Substitutions in an antibody Fv against a Bacteroidales single-stranded DNA-binding protein

The target is a single-stranded DNA-binding protein from Bacteroidales, or possibly one domain of it. Its site lies mostly on strands and extends into adjoining loops, presenting aromatic rings among arginines and glutamates. The structures and binding effects described here are computational predictions, and none is an experimental measurement.

Target sequence: MKKIENSFCVSGFIGQDATIREFQNASVARFSLAVSHGEKDKEGKVQYTSAFVNLEAWRKNEAKSSFDILKKGTLITCQGYLKPETWTGEDGKERNRINWVVTKFYPAEEIEQGKKG

Starting Fv: VH: QVHLEESGGGLVKPGGSLRLSCVASGFTFSDYGMSWIRQAPGKGLEWLSYISLDGRKTSNADSMKGRFTISRDNARSSLYLQVHSLRVEDTAVYYCARDIDKKRPFGFALAHWGQGTLVTVSS VL: QSALTQPPSASGTPGQRVTISCSGSSSNGNIEAIHWYQQLPGTAPKLLIYSDDERRSGVPDRFSGSRSGTSASLAISGLRSEDEADYYCAAELWIPMELVFGTGTKVTVL

Modelled complex:
């Protein structure tokens, strides 16, 4: 029995404060991460490319305060899965996009077990 | 074919209110997201508001916050924009527009437009 | 959300290539797609290009779009007198979900 894997784990700086929308049963936060990748060129020097990746995270409405850490300039690690979305264009062509759905997120540089002082 | 017809524009004094309507025909209205856009005389296009195909999700330009309310009645194939506290700078042609693709999950390209209805705000 | 910046005008003679730029600010880093509209005098806008470079059915292939990051360009090759119009870019945003038009460019055919 084979299990199909569908997951991602990425870290990056948040590009601007997340927007939060509340629906009947859940809330969504939408944000972006600046994700970088380095590769060596012909001369052995590492060349970086980067792009913003658009992400959304879902929480129950009573837990939406967890989105408060999603602020511009925060270095966040996000884990989740890729959700395919499909529709039919006016030209009859099937169109699709990949929605990056975050299930777990936390500050990348450290996990703090804070004590109130 | 696809047809959108705006109505409800006219001359209004500052502080007044209007309800703009857009009647759709030639397609299944409930399959498409809809928007309102305006254009002041001699000026550029300004997107105002969006409503999803089922009416559950709306988005508004920050400049219109609290004064404009978008709604739809899928049984009547009609889109509405309620406009309150009108100002002289709200003088514009108001267009309704339909998204290019049925049941598009995110984003919108406005492929079909009405002819517009003129709102003039003047004392 | 700030309007995207376009040159206020562009001109060319018939047969020439005209290029219209569309630039987002640093705050527009969340752009999902750029669309292009043509507006002839006294008419509603017409969608020409959507999703950065997809030409809508029925639009002549002398119209083409391209995008790099927050910057986009509409090119009109083989300029014709009927191309004299106002042209607007529009950005689909992710954060928040909005559509933002550019400032508009008046194209004049000399």
């Amino acid at each position: 029995m084979k299990k199909i894997e569908n997951s991602f784990c990425v870290s990056g700086f948040i590009g601007q404060d997340a927007t939060i929308r509340e629906f009947q049963n859940a809330s969504v936060a939408r944000f972006s991460l600046a994700v970088s990748h380095g590769e060596k060129d012909k001369e052995g020097k590492v060349q970086y490319t980067s792009a913003f990746v658009n992400l959304e995270a879902w929480r129950k409405n009573e837990a939406k305060s967890s989105f408060d850490i999603l602020k511009k300039g925060t270095l966040i690690t996000c884990q989740g899965y890729l959700k395919p979305e499909t529709w039919t264009g006016e030209d009859g062509k099937e169109r699709n996009r990949i929605n990056w759905v975050v299930t777990k997120f936390y500050p990348a540089e450290e996990i703090e077990q804070g004590k109130k002082g | 074919q696809v047809h959108l017809e705006e109505s409800g524009g006219g001359l209004v004094k500052p502080g007044g209110s209007l309800r703009l309507s857009c009647v759709a025909s030639g397609f299944t209205f409930s399959d498409y997201g809809m928007s309102w856009i305006r254009q002041a005389p001699g000026k550029g296009l300004e997107w105002l508001s969006y409503i999803s195909l089922d009416g559950r999700k709306t988005s508004n330009a920050d400049s219109m916050k609290g004064r404009f309310t978008i709604s739809r009645d899928n049984a009547r194939s009609s889109l509405y924009l309620q406009v309150h506290s009108l100002r002289v700078e709200d003088t514009a042609v108001y267009y309704c527009a339909r998204d290019i693709d049925k049941k598009r999950p995110f984003g919108f390209a406005l492929a079909h437009w009405g002819q517009g209805t003129l709102v003039t705000v003047s004392s | 959300q700030s309007a995207l910046t376009q040159p206020p005008s562009a001109s060319g003679t018939p047969g020439q290539r005209v290029t219209i730029s569309c630039s987002g600010s640093s705050s527009n880093g969340n752009i999902e797609a750029i669309h292009w509209y043509q507006q002839l005098p006294g008419t509603a806008p017409k969608l020409l290009i959507y999703s950065d470079d997809e030409r809508r059915s029925g639009v002549p292939d002398r119209f083409s779009g391209s995008r790099s990051g927050t910057s986009a360009s509409l090119a009109i090759s083989g300029l014709r007198s009927e191309d004299e119009a106002d042209y607007y870019c529009a950005a689909e945003l992710w954060i928040p979900m909005e559509l933002v038009f550019g400032t508009g460019t008046k194209v004049t055919v000399l």

Numbering runs sequentially along each chain and follows no antibody scheme. In the starting model, heavy CDR3 lies against target W87 and E90, while light W94 and I95 in CDR3 cover the strands around target R30. Light E54 and R56 in CDR2 form salt bridges with target R95 and E90, respectively. Each mutant is made from the best design so far, and only improvements are carried forward.

1. The predicted affinity of the light E54S mutant, set against the starting design, comes out behind. The glutamate forms a salt bridge with target R95, whereas the shorter, neutral serine hardly reaches it. Loss of this charge pairing probably explains the decline, and light E54 is retained.

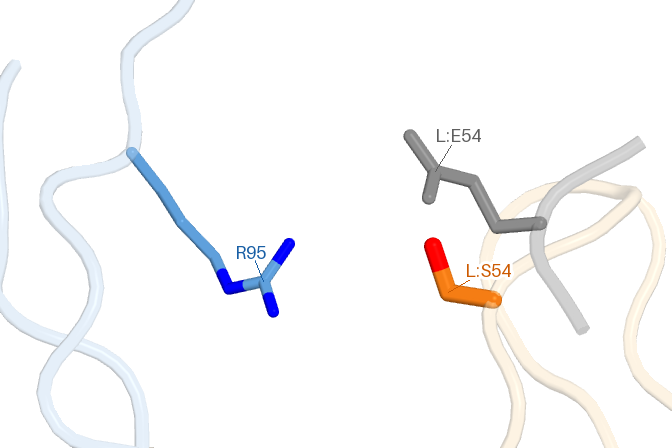
Light E54S beside target R95, with the old side chain in gray, the new one in orange and the target residue in blue. Only one of the repeated predictions is pictured each time, with dashes for its possible hydrogen bonds; the text counts only contacts that most of the models share.

2. In the heavy T58S/light N30G mutant, predicted recognition of the target is about equal to that of the starting design. Heavy position 58, in CDR2, exchanges a glancing contact with target R21 for one with F23. In light CDR1, glycine gives up the asparagine's hydrogen bond to target Q16, which therefore appears dispensable. Neither substitution is kept.

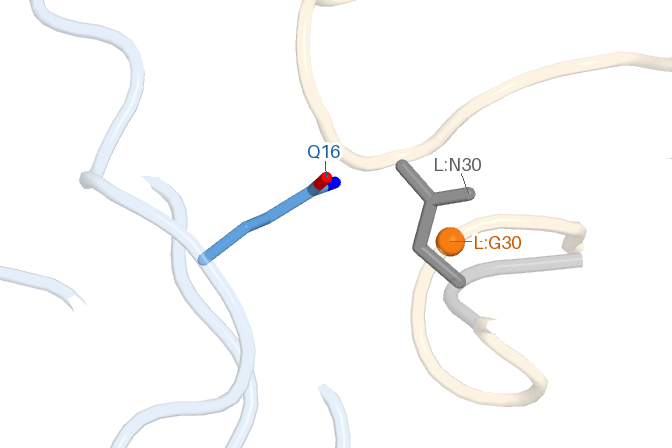
Light N30G beside target Q16.

3. If heavy T58E/A111K is tested, it should come out behind the starting design. Marginal contacts become salt bridges, from heavy E58 to target R21 and from heavy K111, in CDR3, to target E90. However, light R56 loses its own bridge to E90, light W94 loses a hydrogen bond to the target F31 backbone, and light E54 comes near the like charge of target D91. These costs may outweigh the new pairings, although neither substitution can be blamed alone. Both are discarded.

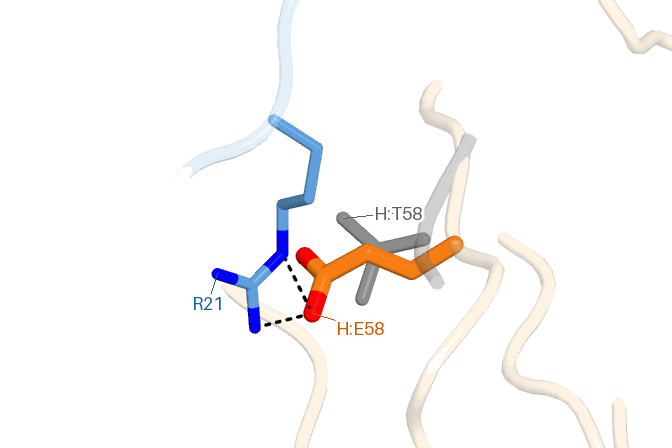
Heavy T58E beside target R21, with the old binder laid onto the new pose.

4. Heavy K57Q is predicted to have essentially no effect on binding. This CDR2 residue rests against target F23 as either lysine or glutamine, suggesting that the contact needs no positive charge. A salt bridge appears between light E54 and target K93 without evident benefit, and heavy K57 stays.

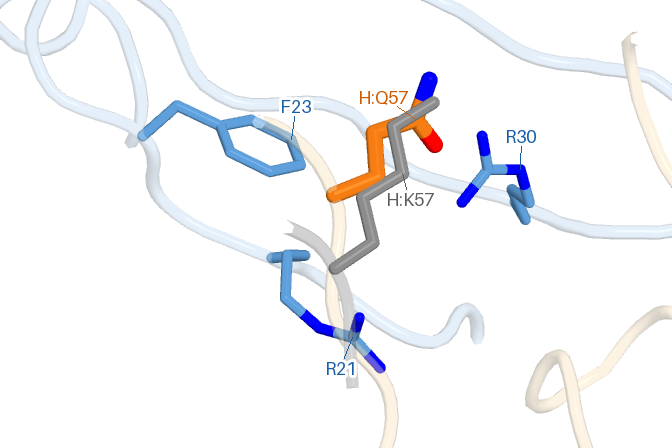
Heavy K57Q with target R21, F23 and R30.

5. Against the starting design, heavy K57I is predicted to leave binding about unchanged. Isoleucine also lies against target F23, so the ring seems to accept a branched hydrocarbon as readily as the methylene groups of lysine. The substitution is not kept.

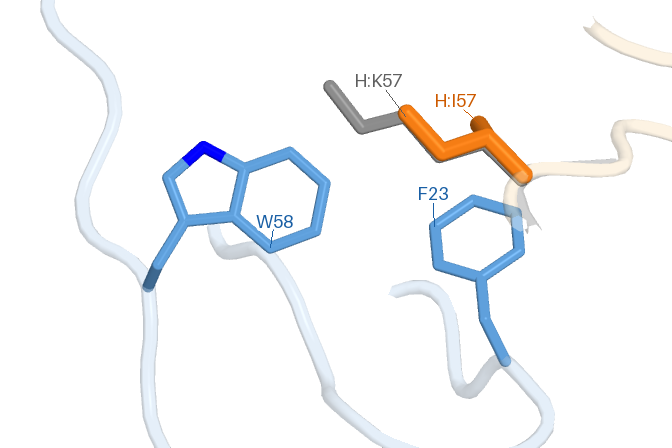
Heavy K57I with target F23 and W58, the old binder superposed on the new pose.

6. The computed affinity of the light N30L mutant comes out about even with that of the starting design. Leucine cannot reproduce the side-chain hydrogen bond to target Q16, and light W94 loses its bonds to the backbone of target F31 and L55, along with its packing against L55. New hydrogen bonds may compensate, joining heavy K102 to target T88, heavy H112 to target E90 and the light P96 backbone to target R21. The starting design remains the best so far.

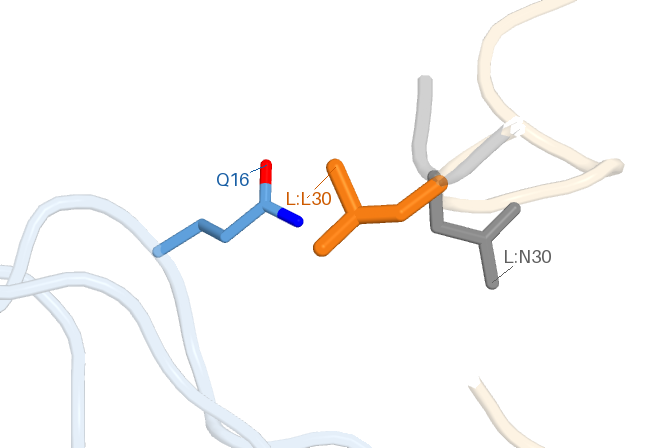
Light N30L beside target Q16, with the old binder laid onto the new pose.

7. In the heavy D101N mutant, predicted recognition of the target is improved over the starting design. The CDR3 aspartate hydrogen-bonds to target W87 and the E90 backbone and lies against W87 and G89, while asparagine keeps only the W87 packing. Heavy K102 gains packing and a backbone hydrogen bond with target T88, and heavy K57 reaches target W58, although heavy P105 and light I95 lose contacts. Removing a negative charge near target E90 may help in this background, but the contacts give no clear explanation. This mutant becomes the best design so far.

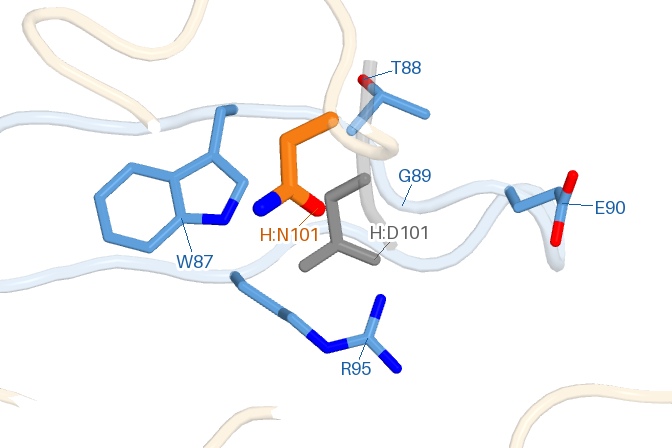
Heavy D101N with target W87, T88, G89, E90 and R95.

8. Heavy S59T/R104K improves predicted binding over the best design so far. Little changes locally: heavy position 59, in CDR2, still only grazes target R21, and lysine in CDR3 lies against target W87 as arginine does. Farther away, light S27 and the light G29 backbone gain hydrogen bonds to target Q16 and N54, respectively. The benefit may be indirect, and this mutant alone cannot assign it to either substitution. Both are carried forward.

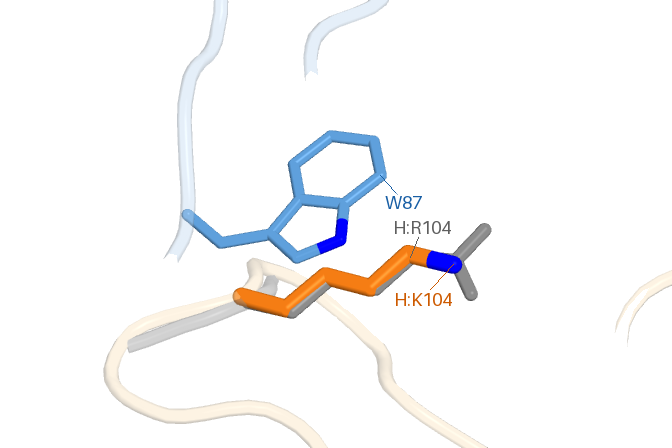
Heavy R104K beside target W87.

9. If the reversion heavy K104R is tested, it should come out level with the best design so far. Either long, cationic side chain covers target W87, and the bond from light S27 to target Q16 disappears without apparent cost. Since heavy T59 remains, the result points to S59T as the likelier source of the preceding gain. Heavy K104 is retained.

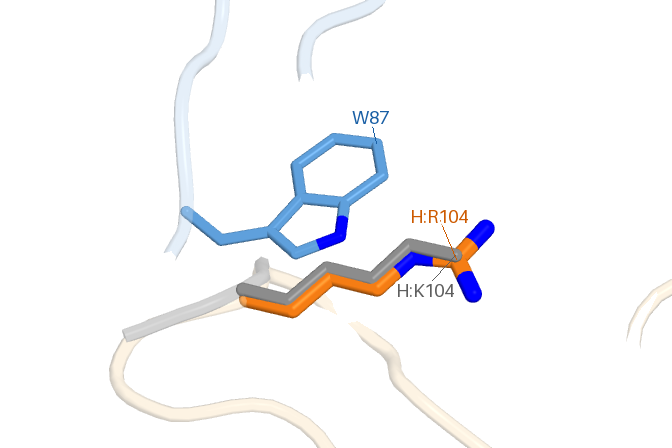
Heavy K104R beside target W87.

10. Against the best design so far, heavy N101D is predicted to leave the Fv an equally good binder. Aspartate restores the hydrogen bond to target W87, while light M97 loses its packing against target T19. The earlier advantage of asparagine is not reproduced, so it may depend on the surrounding sequence and cannot be reduced to a simple rule about charge. Heavy N101 stays.

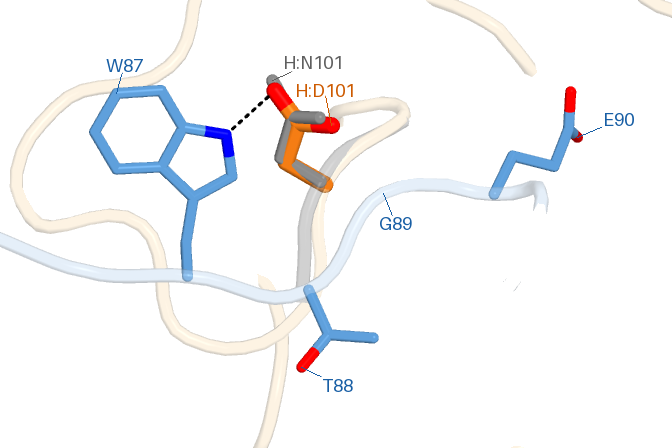
Heavy N101D with target W87, T88, G89 and E90.

11. The modelled affinity of the heavy I100P mutant, set against the best design so far, comes out roughly even. Proline preserves this CDR3 position's packing against target E90 despite its restricted backbone. Heavy P105 regains contact with target E85, perhaps offsetting the contacts that light S27, Y50 and M97 lose with target Q16, R95 and T19. The substitution is set aside.

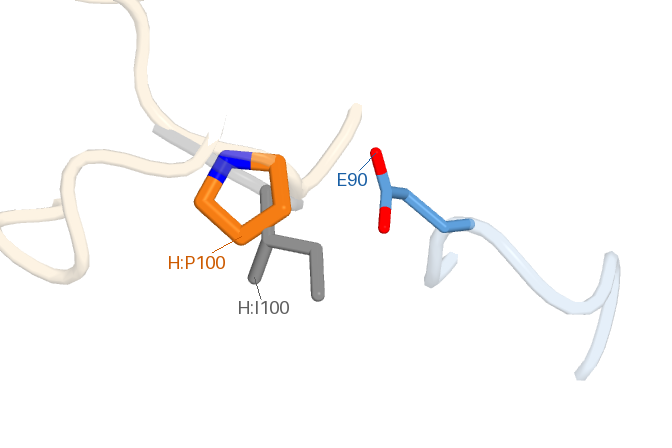
Heavy I100P beside target E90.

12. In the light P96L mutant, recognition of the target is predicted to improve over the best design so far. Leucine gives up proline's packing against target T19 but keeps the backbone hydrogen bond to R21. Its CDR3 neighbours, light W94 and I95, gain backbone hydrogen bonds to target R30 and T19, and heavy T59 settles against target R21. Light S27, E32 and Y50 lose hydrogen bonds. Releasing the proline constraint plausibly lets the loop fit the strands better, and the substitution is carried forward.

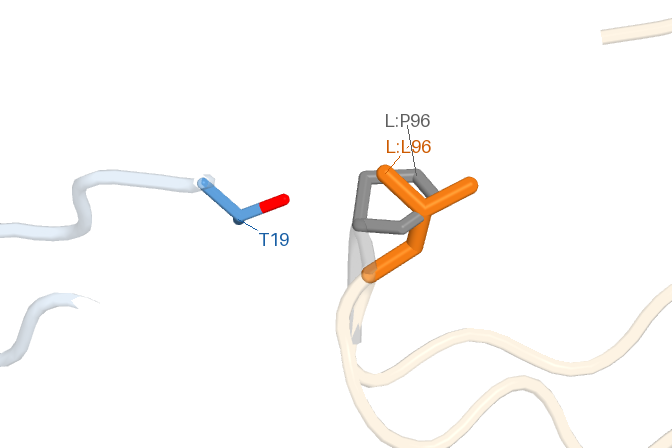
Light P96L beside target T19.

13. Heavy N101D, now made alongside light L96, has no appreciable effect on predicted binding. Aspartate again adds a hydrogen bond to target W87, while heavy F106 loses its packing against target F23. Both aspartate and asparagine rest against W87, which may matter more than the extra bond. Heavy N101 is retained.

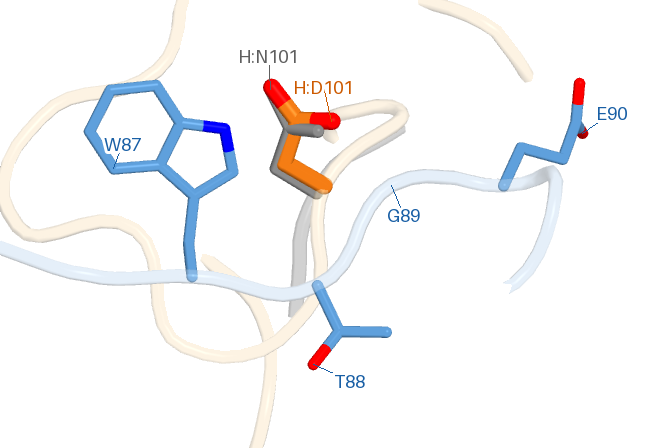
Heavy N101D beside target W87 and the adjoining T88, G89 and E90.

14. Against the best design so far, heavy I100Y is predicted to leave binding much the same. Tyrosine extends the packing from target E90 to G89 and bonds to the D91 backbone, while its own backbone bonds to that of E90. Meanwhile, target R95 regains its hydrogen bond with light Y50 but loses its salt bridge with light E54. The gains and the loss may cancel, and heavy I100 stays.

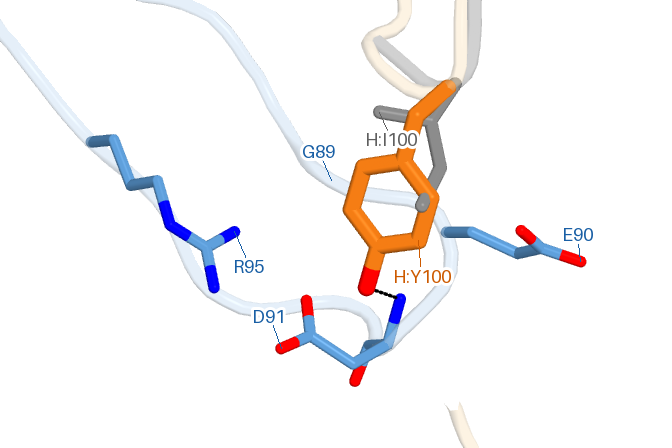
Heavy I100Y with target G89, E90, D91 and R95.

15. The expected affinity of the heavy K57Y/light S26T mutant comes out about even with that of the best design so far. Tyrosine lies against target F23 and W58 just as lysine does, while heavy F106 loses its contact with F23. In light CDR1, threonine lacks the serine's faint contact with target Q16. An aromatic ring at heavy position 57 shows no advantage in this pairing, and neither substitution is kept.

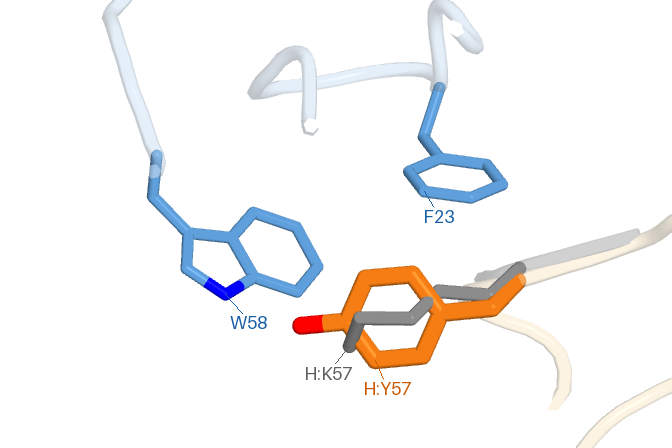
Heavy K57Y with target F23 and W58.

The best design overall is mutant 12, which carries heavy S59T/D101N/R104K and light P96L. It is predicted to bind far better than the starting design, and its interface is modelled with confidence.

Final Fv: VH: QVHLEESGGGLVKPGGSLRLSCVASGFTFSDYGMSWIRQAPGKGLEWLSYISLDGRKTTNADSMKGRFTISRDNARSSLYLQVHSLRVEDTAVYYCARDINKKKPFGFALAHWGQGTLVTVSS VL: QSALTQPPSASGTPGQRVTISCSGSSSNGNIEAIHWYQQLPGTAPKLLIYSDDERRSGVPDRFSGSRSGTSASLAISGLRSEDEADYYCAAELWILMELVFGTGTKVTVL

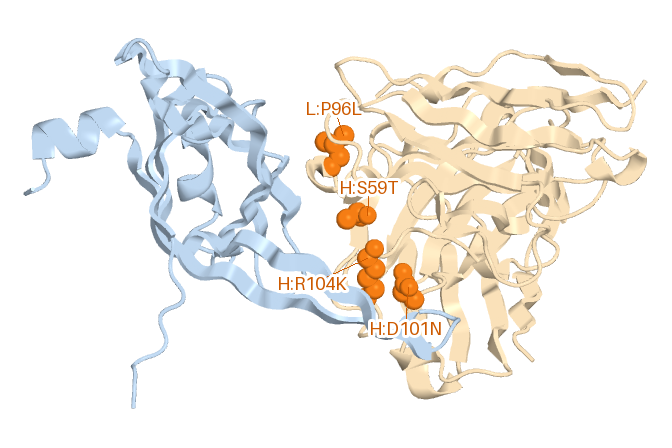
The final complex, with the target in pale blue, the binder in pale orange and the side chains that differ from the start as orange spheres.

The predictions favor a binder whose light CDR3 lays large hydrophobic side chains, W94, I95 and M97, across the strands around target R30, with backbone hydrogen bonds to target T19, R21 and R30. Leucine is preferred to proline at light position 96. Complementary charges accompany this patch: light E32, E54 and E98 pair with target R97, R95 and R21, and light R56 with target E90. Of these, only light E54 is varied directly, and glutamate is favored over serine.

On the heavy chain, the predictions favor covering target W87 with lysine or arginine at position 104 and asparagine at 101, although aspartate does as well in the later backgrounds. Threonine is probably preferable at heavy position 59, beside target R21. Heavy positions 57 and 100 accept varied side chains that maintain packing against target F23 and E90, and light position 30 needs no bond to target Q16. The changes to avoid are removing the acidic partner of target R95 without compensation and, more tentatively, adding charges that displace existing salt bridges.